# Side-chain replacements in a minibinder against 7,8-dihydroneopterin aldolase

The binder covers a largely helical surface of 7,8-dihydroneopterin aldolase from Clostridia, where small hydrophobic side chains lie among charged and polar ones.

Target sequence: METIRIKGLEIFAYHGVNPEEKENGQKFILDIAMQADISRAAQTDDLNETVNYAAVRKTVNAVFTAQKYDLIERAAQVVCDAILENYPKVQSVTVELKKPEAPINAVFDYVSVEMTRSRA

Starting 70-residue minibinder: MSPEELYREFSRKYFGGEDIPEPTEEEIREAAAQPLQPADQEDWTPEELASLSRSGREAVLLQFVRRAAQ

A model of the two together, with the target as the first chain:
Amino acid sequence: METIRIKGLEIFAYHGVNPEEKENGQKFILDIAMQADISRAAQTDDLNETVNYAAVRKTVNAVFTAQKYDLIERAAQVVCDAILENYPKVQSVTVELKKPEAPINAVFDYVSVEMTRSRA
Amino acid sequence: MSPEELYREFSRKYFGGEDIPEPTEEEIREAAAQPLQPADQEDWTPEELASLSRSGREAVLLQFVRRAAQ
């Protein structure tokens, strides 16, 4: 079982409980790690035997921005579930969803949630 | 053309109307009313679209509706 990563994926979206977040939006950053058996693709050089991370990136953008959510926990779950549904070779996915512009009166790099989902 | 009609037309055009969830009309209207985002401007290859299942197809159709409604 190997890992395919997309790190630092920036997506602008309107998630949040505060009215200003829902009106103005903000940047979110996603780190995505997918566990899949890609050993055969590594042997055969066959695109059909791996997970197409360029397509995953587009799918993540689409599902992440399809709706506004109050909680980043919900948005992270939506992304995890979509990856598992649309890319059957992915056995487990971990998403860290970072909110660097969270409207908190403090100095920090970001707040985040990290969620892992696996096939049953 | 209403957002609901656009959704159905794009579903037929891009996926043959098959294996696609149909959100409620309210859900489609709410999604269509969101401001355009950079992700809504993505170009999808036929190969990428063919790889999508239900949730991915729905999300892409909502992108297309949002783009067409603006």
């Amino acid at each position: 079982m190997e890992t395919i990563r997309i790190k630092g994926l920036e997506i602008f979206a309107y998630h949040g409980v505060n009215p200003e977040e829902k009106e103005n939006g903000q940047k979110f950053i996603l780190d995505i790690a997918m566990q899949a058996d890609i050993s055969r693709a590594a042997q055969t050089d066959d695109l059909n035997e791996t997970v197409n991370y360029a397509a995953v990136r587009k799918t993540v953008n689409a599902v992440f921005t399809a709706q506004k959510y109050d909680l980043i926990e919900r948005a992270a779950q939506v992304v995890c579930d979509a990856i598992l549904e649309n890319y059957p070779k992915v056995q487990s996915v971990t998403v860290e969803l970072k909110k660097p512009e969270a409207p908190i009166n403090a100095v920090f790099d970001y707040v985040s949630v990290e969620m892992t989902r696996s096939r049953a | 053309m209403s957002p609901e009609e656009l959704y159905r037309e794009f579903s037929r055009k891009y996926f043959g109307g098959e294996d696609i969830p149909e959100p409620t009309e309210e859900e489609i209207r709410e999604a269509a009313a969101q401001p355009l985002q950079p992700a809504d401007q993505e170009d999808w290859t036929p190969e990428e679209l063919a790889s999508l299942s239900r949730s991915g197809r729905e999300a892409v159709l909502l992108q297309f509706v949002r783009r067409a409604a603006q």

A long binder loop runs past target Y14, R57, K58 and N61, while the binder's fourth helix meets target A62, V63, T65, E85 and N86. All structures and effects on binding described here are computed, not measured. Each candidate is made from the running best, initially the starting design, and compared with it. Replacements always refer to the binder.

## 1. Q34F, R54K and Q63S

This combination is predicted to be harmful. In the starting design, binder Q34 hydrogen-bonds to the backbone of target A66, R54 grazes target E85, and Q63 rests against target A62. Phenylalanine cannot make that hydrogen bond, but the candidate has no reliably modelled position on the target, and no replacement can be singled out.

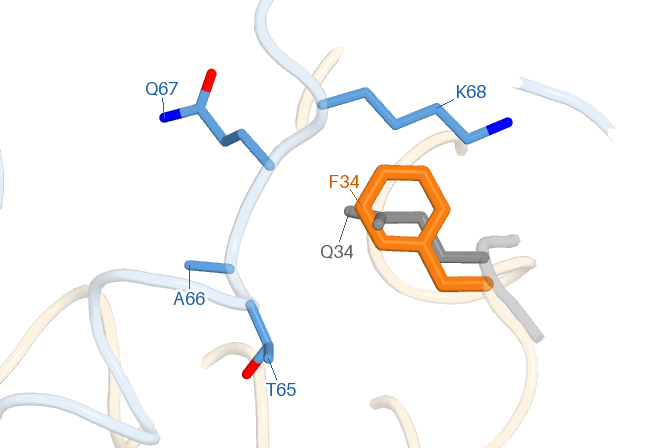
Q34F near target T65, A66, Q67 and K68, with the old side chain gray, the new one orange and target residues blue. Only one of the repeated predictions is pictured each time, with dashes for its possible hydrogen bonds; the text follows the consensus of the predictions, so the two can differ.

## 2. A31V

A31V is predicted to be harmless, without benefit. Alanine in the second helix only brushes target A66, and valine adds an equally marginal touch on target Q67. Binder L62 settles against target A66 while binder Q34 loses its hydrogen bond there. The starting design remains the running best.

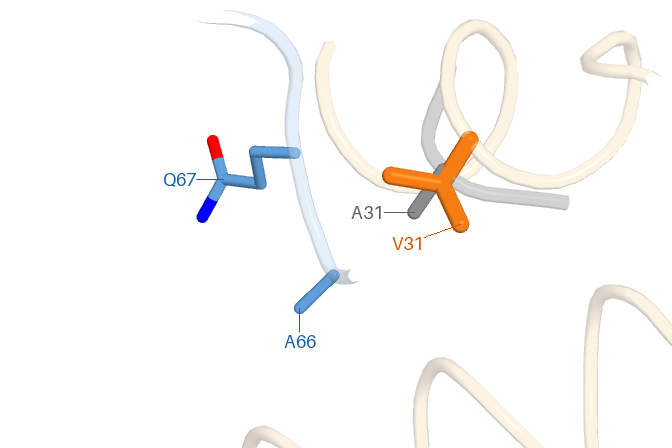
A31V beside target A66 and Q67.

## 3. Q34Y, E48I and S55Y

Together these replacements are expected to reduce affinity. They remove the Q34 amide, the charge with which binder E48 pairs with target K58, and the small hydroxyl side chain of binder S55, which hydrogen-bonds to target E85 and N86. Any of these losses could explain the uncertain binding geometry.

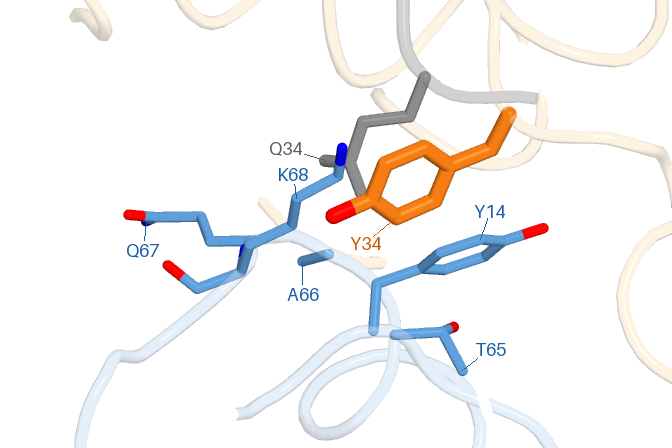
Q34Y with target Y14 and T65 to K68.

## 4. A59Y

With A59Y, predicted affinity is essentially unchanged. Tyrosine keeps alanine's contacts with target A62 and V63 and extends to target A66, so there appears to be room for a ring. Elsewhere, gains and losses accompany it, including a shift of the binder Q34 hydrogen bond to the target T65 backbone. It is not retained.

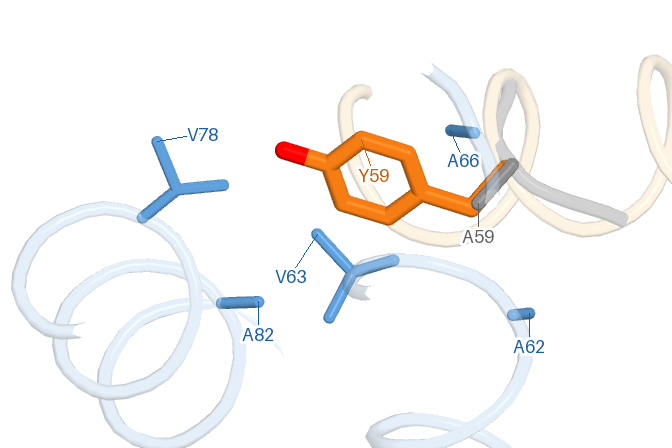
A59Y among target A62, V63, A66, V78 and A82.

## 5. L52G

L52G is predicted to be harmful. This loop leucine makes only light contact with target T59, N86 and Y87, yet without it the binder cannot be placed with confidence. Glycine may leave the loop too flexible just ahead of the fourth helix.

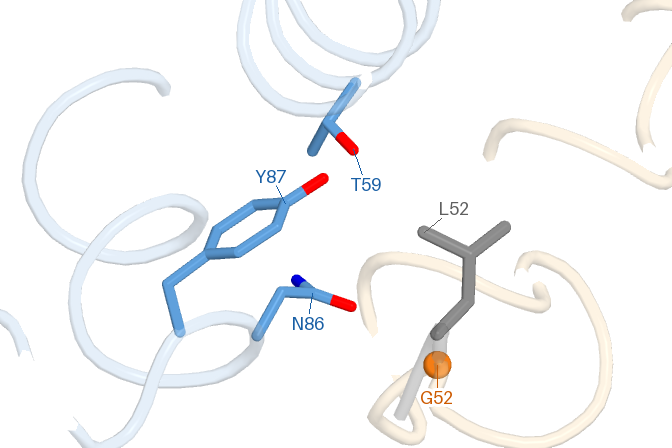
L52G near target T59, N86 and Y87.

## 6. D43Q, L52Y and Q63Y

This candidate is expected to reduce affinity sharply, and its placement is unreliable. Binder D43 bonds to target K58 through its backbone, which glutamine could also do. The rings replacing L52, near target N86, and Q63, against target A62, may fit poorly, but their effects are not separated.

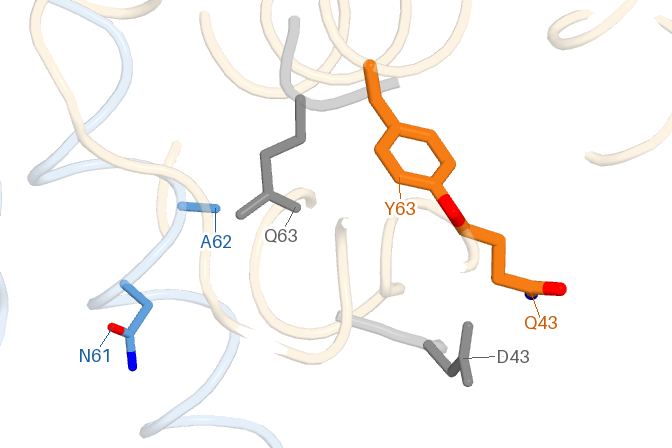
D43Q and Q63Y laid onto the earlier design's pose, with target N61 and A62.

## 7. E42R, W44I and L62I

The three replacements are predicted to be very harmful, leaving no dependable model of the complex. Arginine puts a like charge where binder E42 forms a salt bridge with target R57, and isoleucine offers less surface than the W44 ring lying against target K58 and T59. Both are plausible causes, whereas binder L62 only skims target A66.

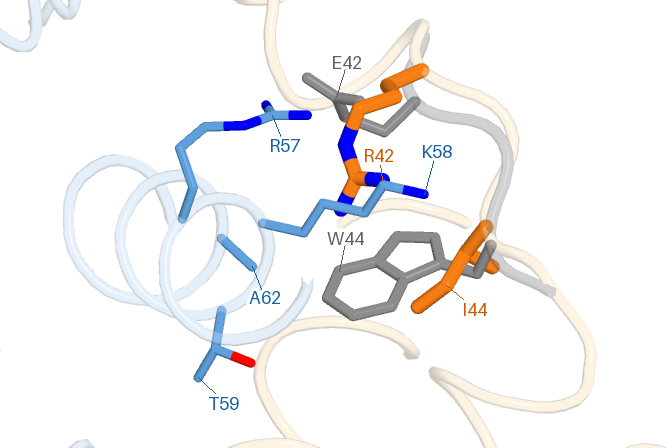
E42R and W44I laid onto the earlier design's pose, near target R57, K58, T59 and A62.

## 8. W44L, G56Q and A59V

A large drop in affinity is expected for this set, whose position on the target is unresolved. The W44 ring is again lost, and a long side chain appears where the binder G56 backbone bonds to target N86. Size alone is an unlikely problem at binder position 59, which accepts tyrosine.

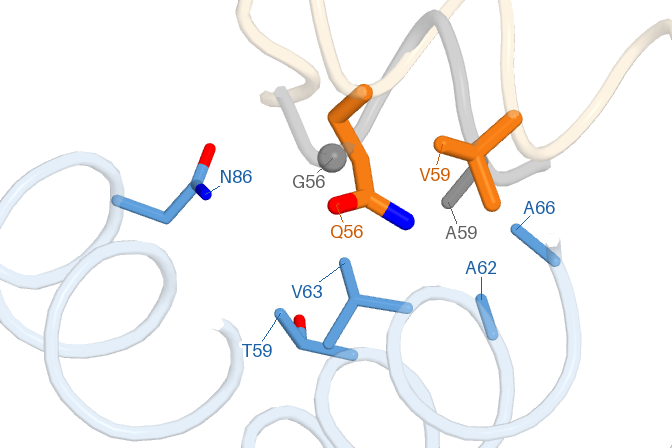
A59V and G56Q with target T59, A62, V63, A66 and N86.

## 9. S53R

On its own, S53R is predicted to be strongly harmful. Binder S53 nestles against target E85 and N86 and bonds to the latter through its backbone. Although arginine might pair with the glutamate, no convincing arrangement emerges, suggesting that this close approach suits a compact serine.

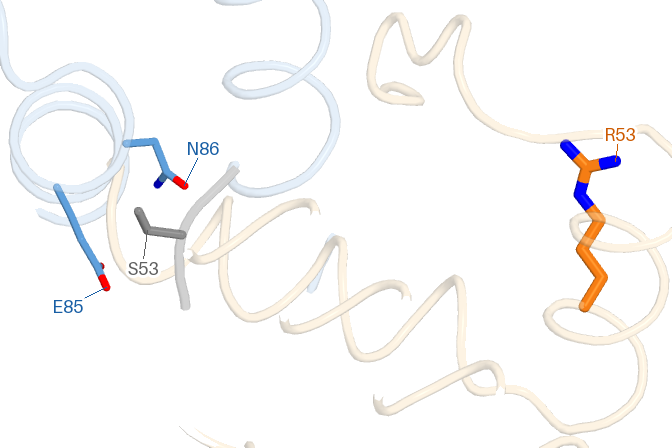
S53R laid onto the earlier design's pose, beside target E85 and N86.

## 10. G56Y

G56Y is expected to reduce affinity and leaves the binder's placement in doubt. Glycine lets the start of the fourth helix come close enough for a backbone hydrogen bond to target N86. A bulky ring probably obstructs that approach.

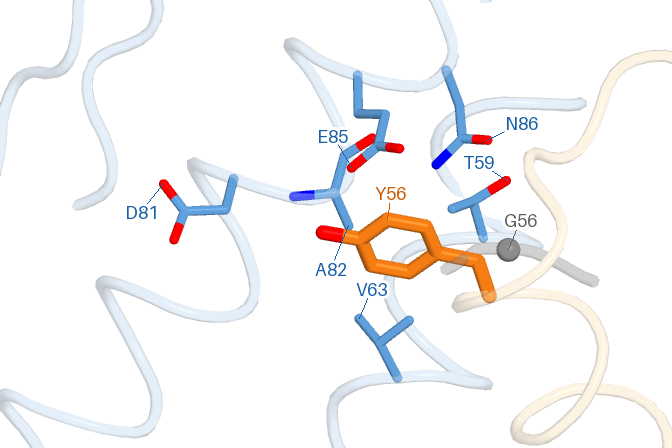
G56Y surrounded by target T59, V63, D81, A82, E85 and N86.

## 11. Q37H, L52Y and L62E

This trio is predicted to be severely harmful, with no trustworthy bound geometry. Histidine alters the residue resting on target T65, and glutamate brings charge near the nonpolar target A66. L52Y recurs from candidate 6, which makes it a suspect without isolating its effect.

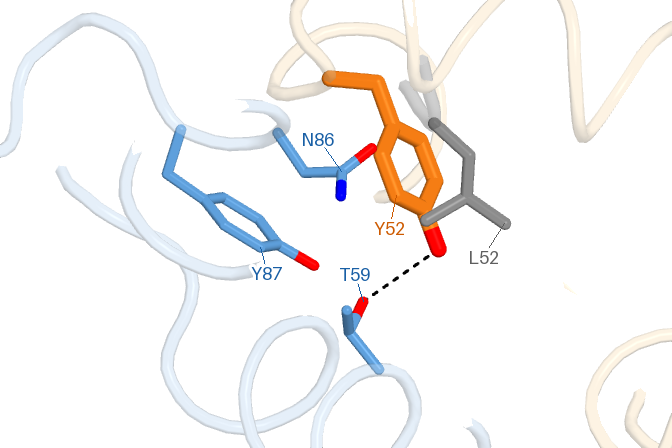
L52Y near target T59, N86 and Y87.

## 12. R66L

R66L is expected to enhance affinity greatly and becomes the running best. Arginine hydrogen-bonds to the target T65 backbone, whereas leucine makes no lasting target contact. Binder Q34 now bonds to that backbone and Q37 reaches target F12, while binder A39 and Q63 loosen from target N61 and A62. The loop may be better seated, but the contacts do not clearly explain so large a gain.

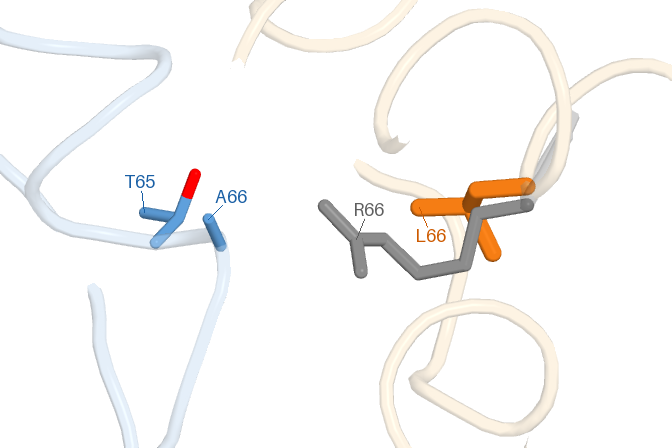
R66L near target T65 and A66.

## 13. E27K, A39L and L66R

These replacements are predicted to be helpful, and all are carried into the new running best. Binder K27 hydrogen-bonds to target Q67, which glutamate only grazes. Binder L39 turns alanine's faint touch on target N61 into close contact and a backbone hydrogen bond. The restored R66 bonds to the target T65 backbone again, although binder Q37 loses a bond to the target F12 backbone. Arginine at 66 is thus compatible with a better design. Since the candidate surpasses the starting design with only E27K and A39L, that pair earns joint credit.

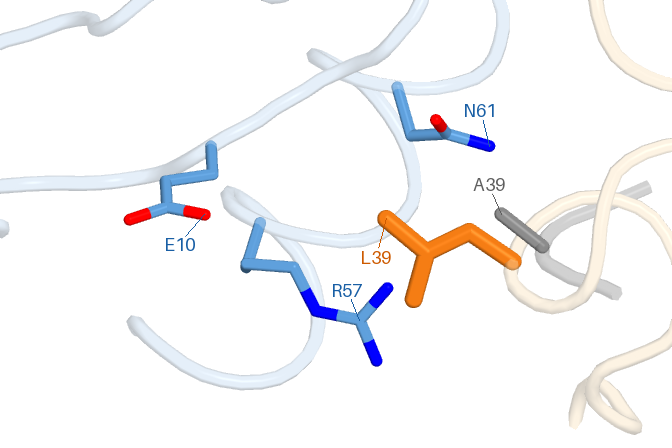
A39L with target E10, R57 and N61.

## 14. Q34L, E42Q and S53V

Affinity is expected to fall steeply with this combination, and the binder has no well-defined placement. Leucine cannot reproduce the Q34 hydrogen bond to the target T65 backbone, glutamine lacks the charge to pair with target R57, and valine lacks the serine hydroxyl beside target E85. Their individual costs are unknown.

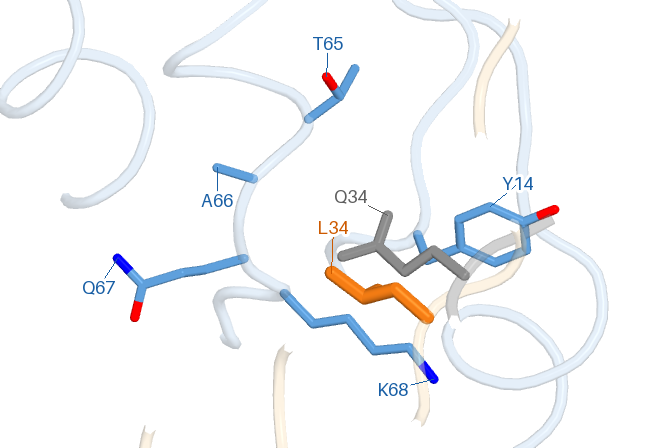
Q34L with target Y14 and T65 to K68.

## 15. D43R

Despite reversing a charge, D43R is predicted to be harmless, though no improvement. The hydrogen bond to target K58 comes from the binder's backbone and survives, so the side chain probably matters little. The running best keeps aspartate.

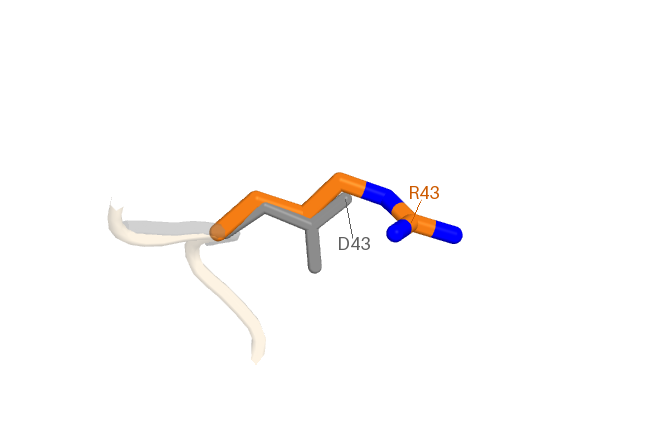
D43R, with no target residue close enough to be drawn.

## 16. K27Q, A31V and G56S

This set leaves expected affinity about level and is not adopted. Binder Q27 bonds to the target A66 backbone instead of target Q67, V31 stays peripheral, and S56 maintains a hydrogen bond to target N86. Binder E30 gains a salt bridge with target K68, while Q34 loses its bond to target T65, among other shifts. A small side chain apparently fits at binder position 56.

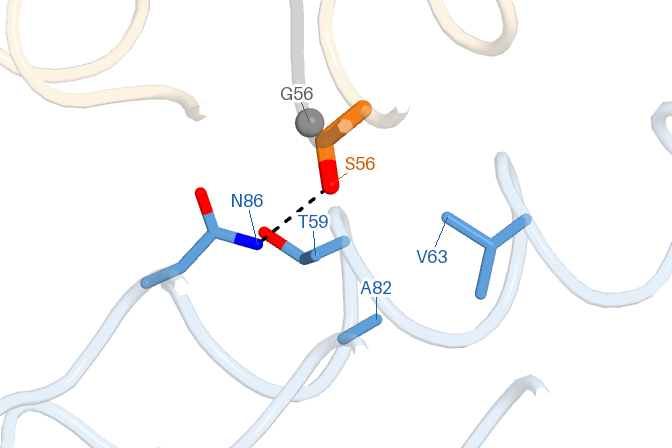
G56S among target T59, V63, A82 and N86.

## 17. Q63L

Q63L is predicted to be neutral. Glutamine now only brushes target N61 and A62, and leucine only the latter. Losing the binder L39 backbone bond to target N61 and the E48 contact with target A55 has little apparent cost. The running best is unchanged.

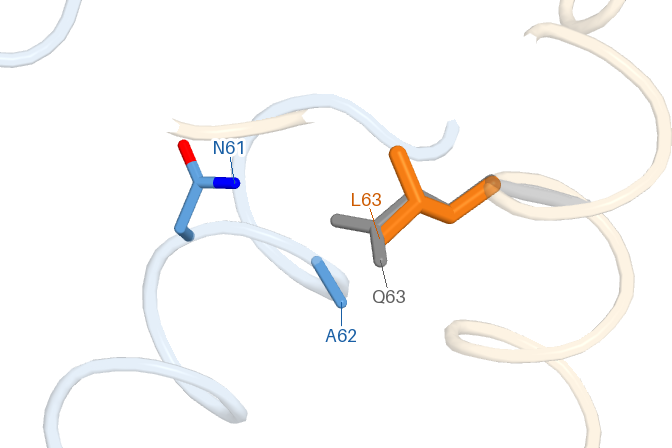
Q63L near target N61 and A62.

## What the predictions favor at this surface

The overall best is candidate 13. It differs from the start by E27K and A39L, has a confidently modelled interface, and is predicted to bind far better.

Final sequence: MSPEELYREFSRKYFGGEDIPEPTEEKIREAAAQPLQPLDQEDWTPEELASLSRSGREAVLLQFVRRAAQ

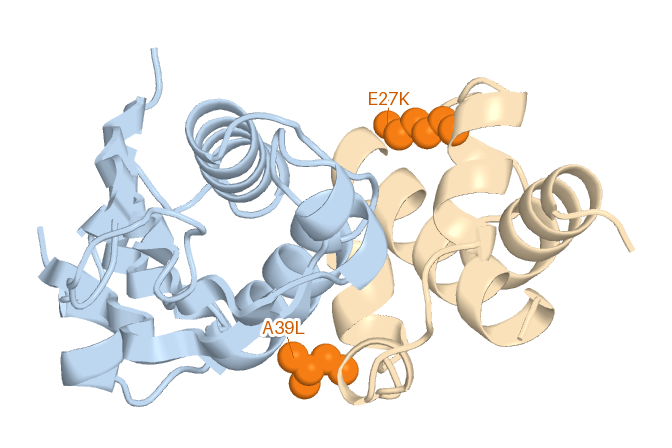
The final complex, with the target pale blue, the binder pale orange and side chains that differ from the start as orange spheres.

Around target E85 and N86, the predictions favor compact binder residues: serine at 53 and 55, and glycine or serine at 56, preceded by leucine at 52. Around target R57 and K58, they favor acidic residues at binder positions 42 and 48 and tryptophan at 44. The evidence for these three, for S55 and for the hydrogen-bonding glutamine at 34 comes only from contacts and combined replacements.

Leucine at binder position 39, against target N61, is favored together with a long hydrogen-bond donor at 27, near target Q67. Binder positions 31, 43, 59 and 63 tolerate some variation, and the preference at 66 may depend on context. The changes to avoid are glycine at 52, bulky side chains at 53 or 56, and combinations that strip away the loop's polar contacts or its tryptophan.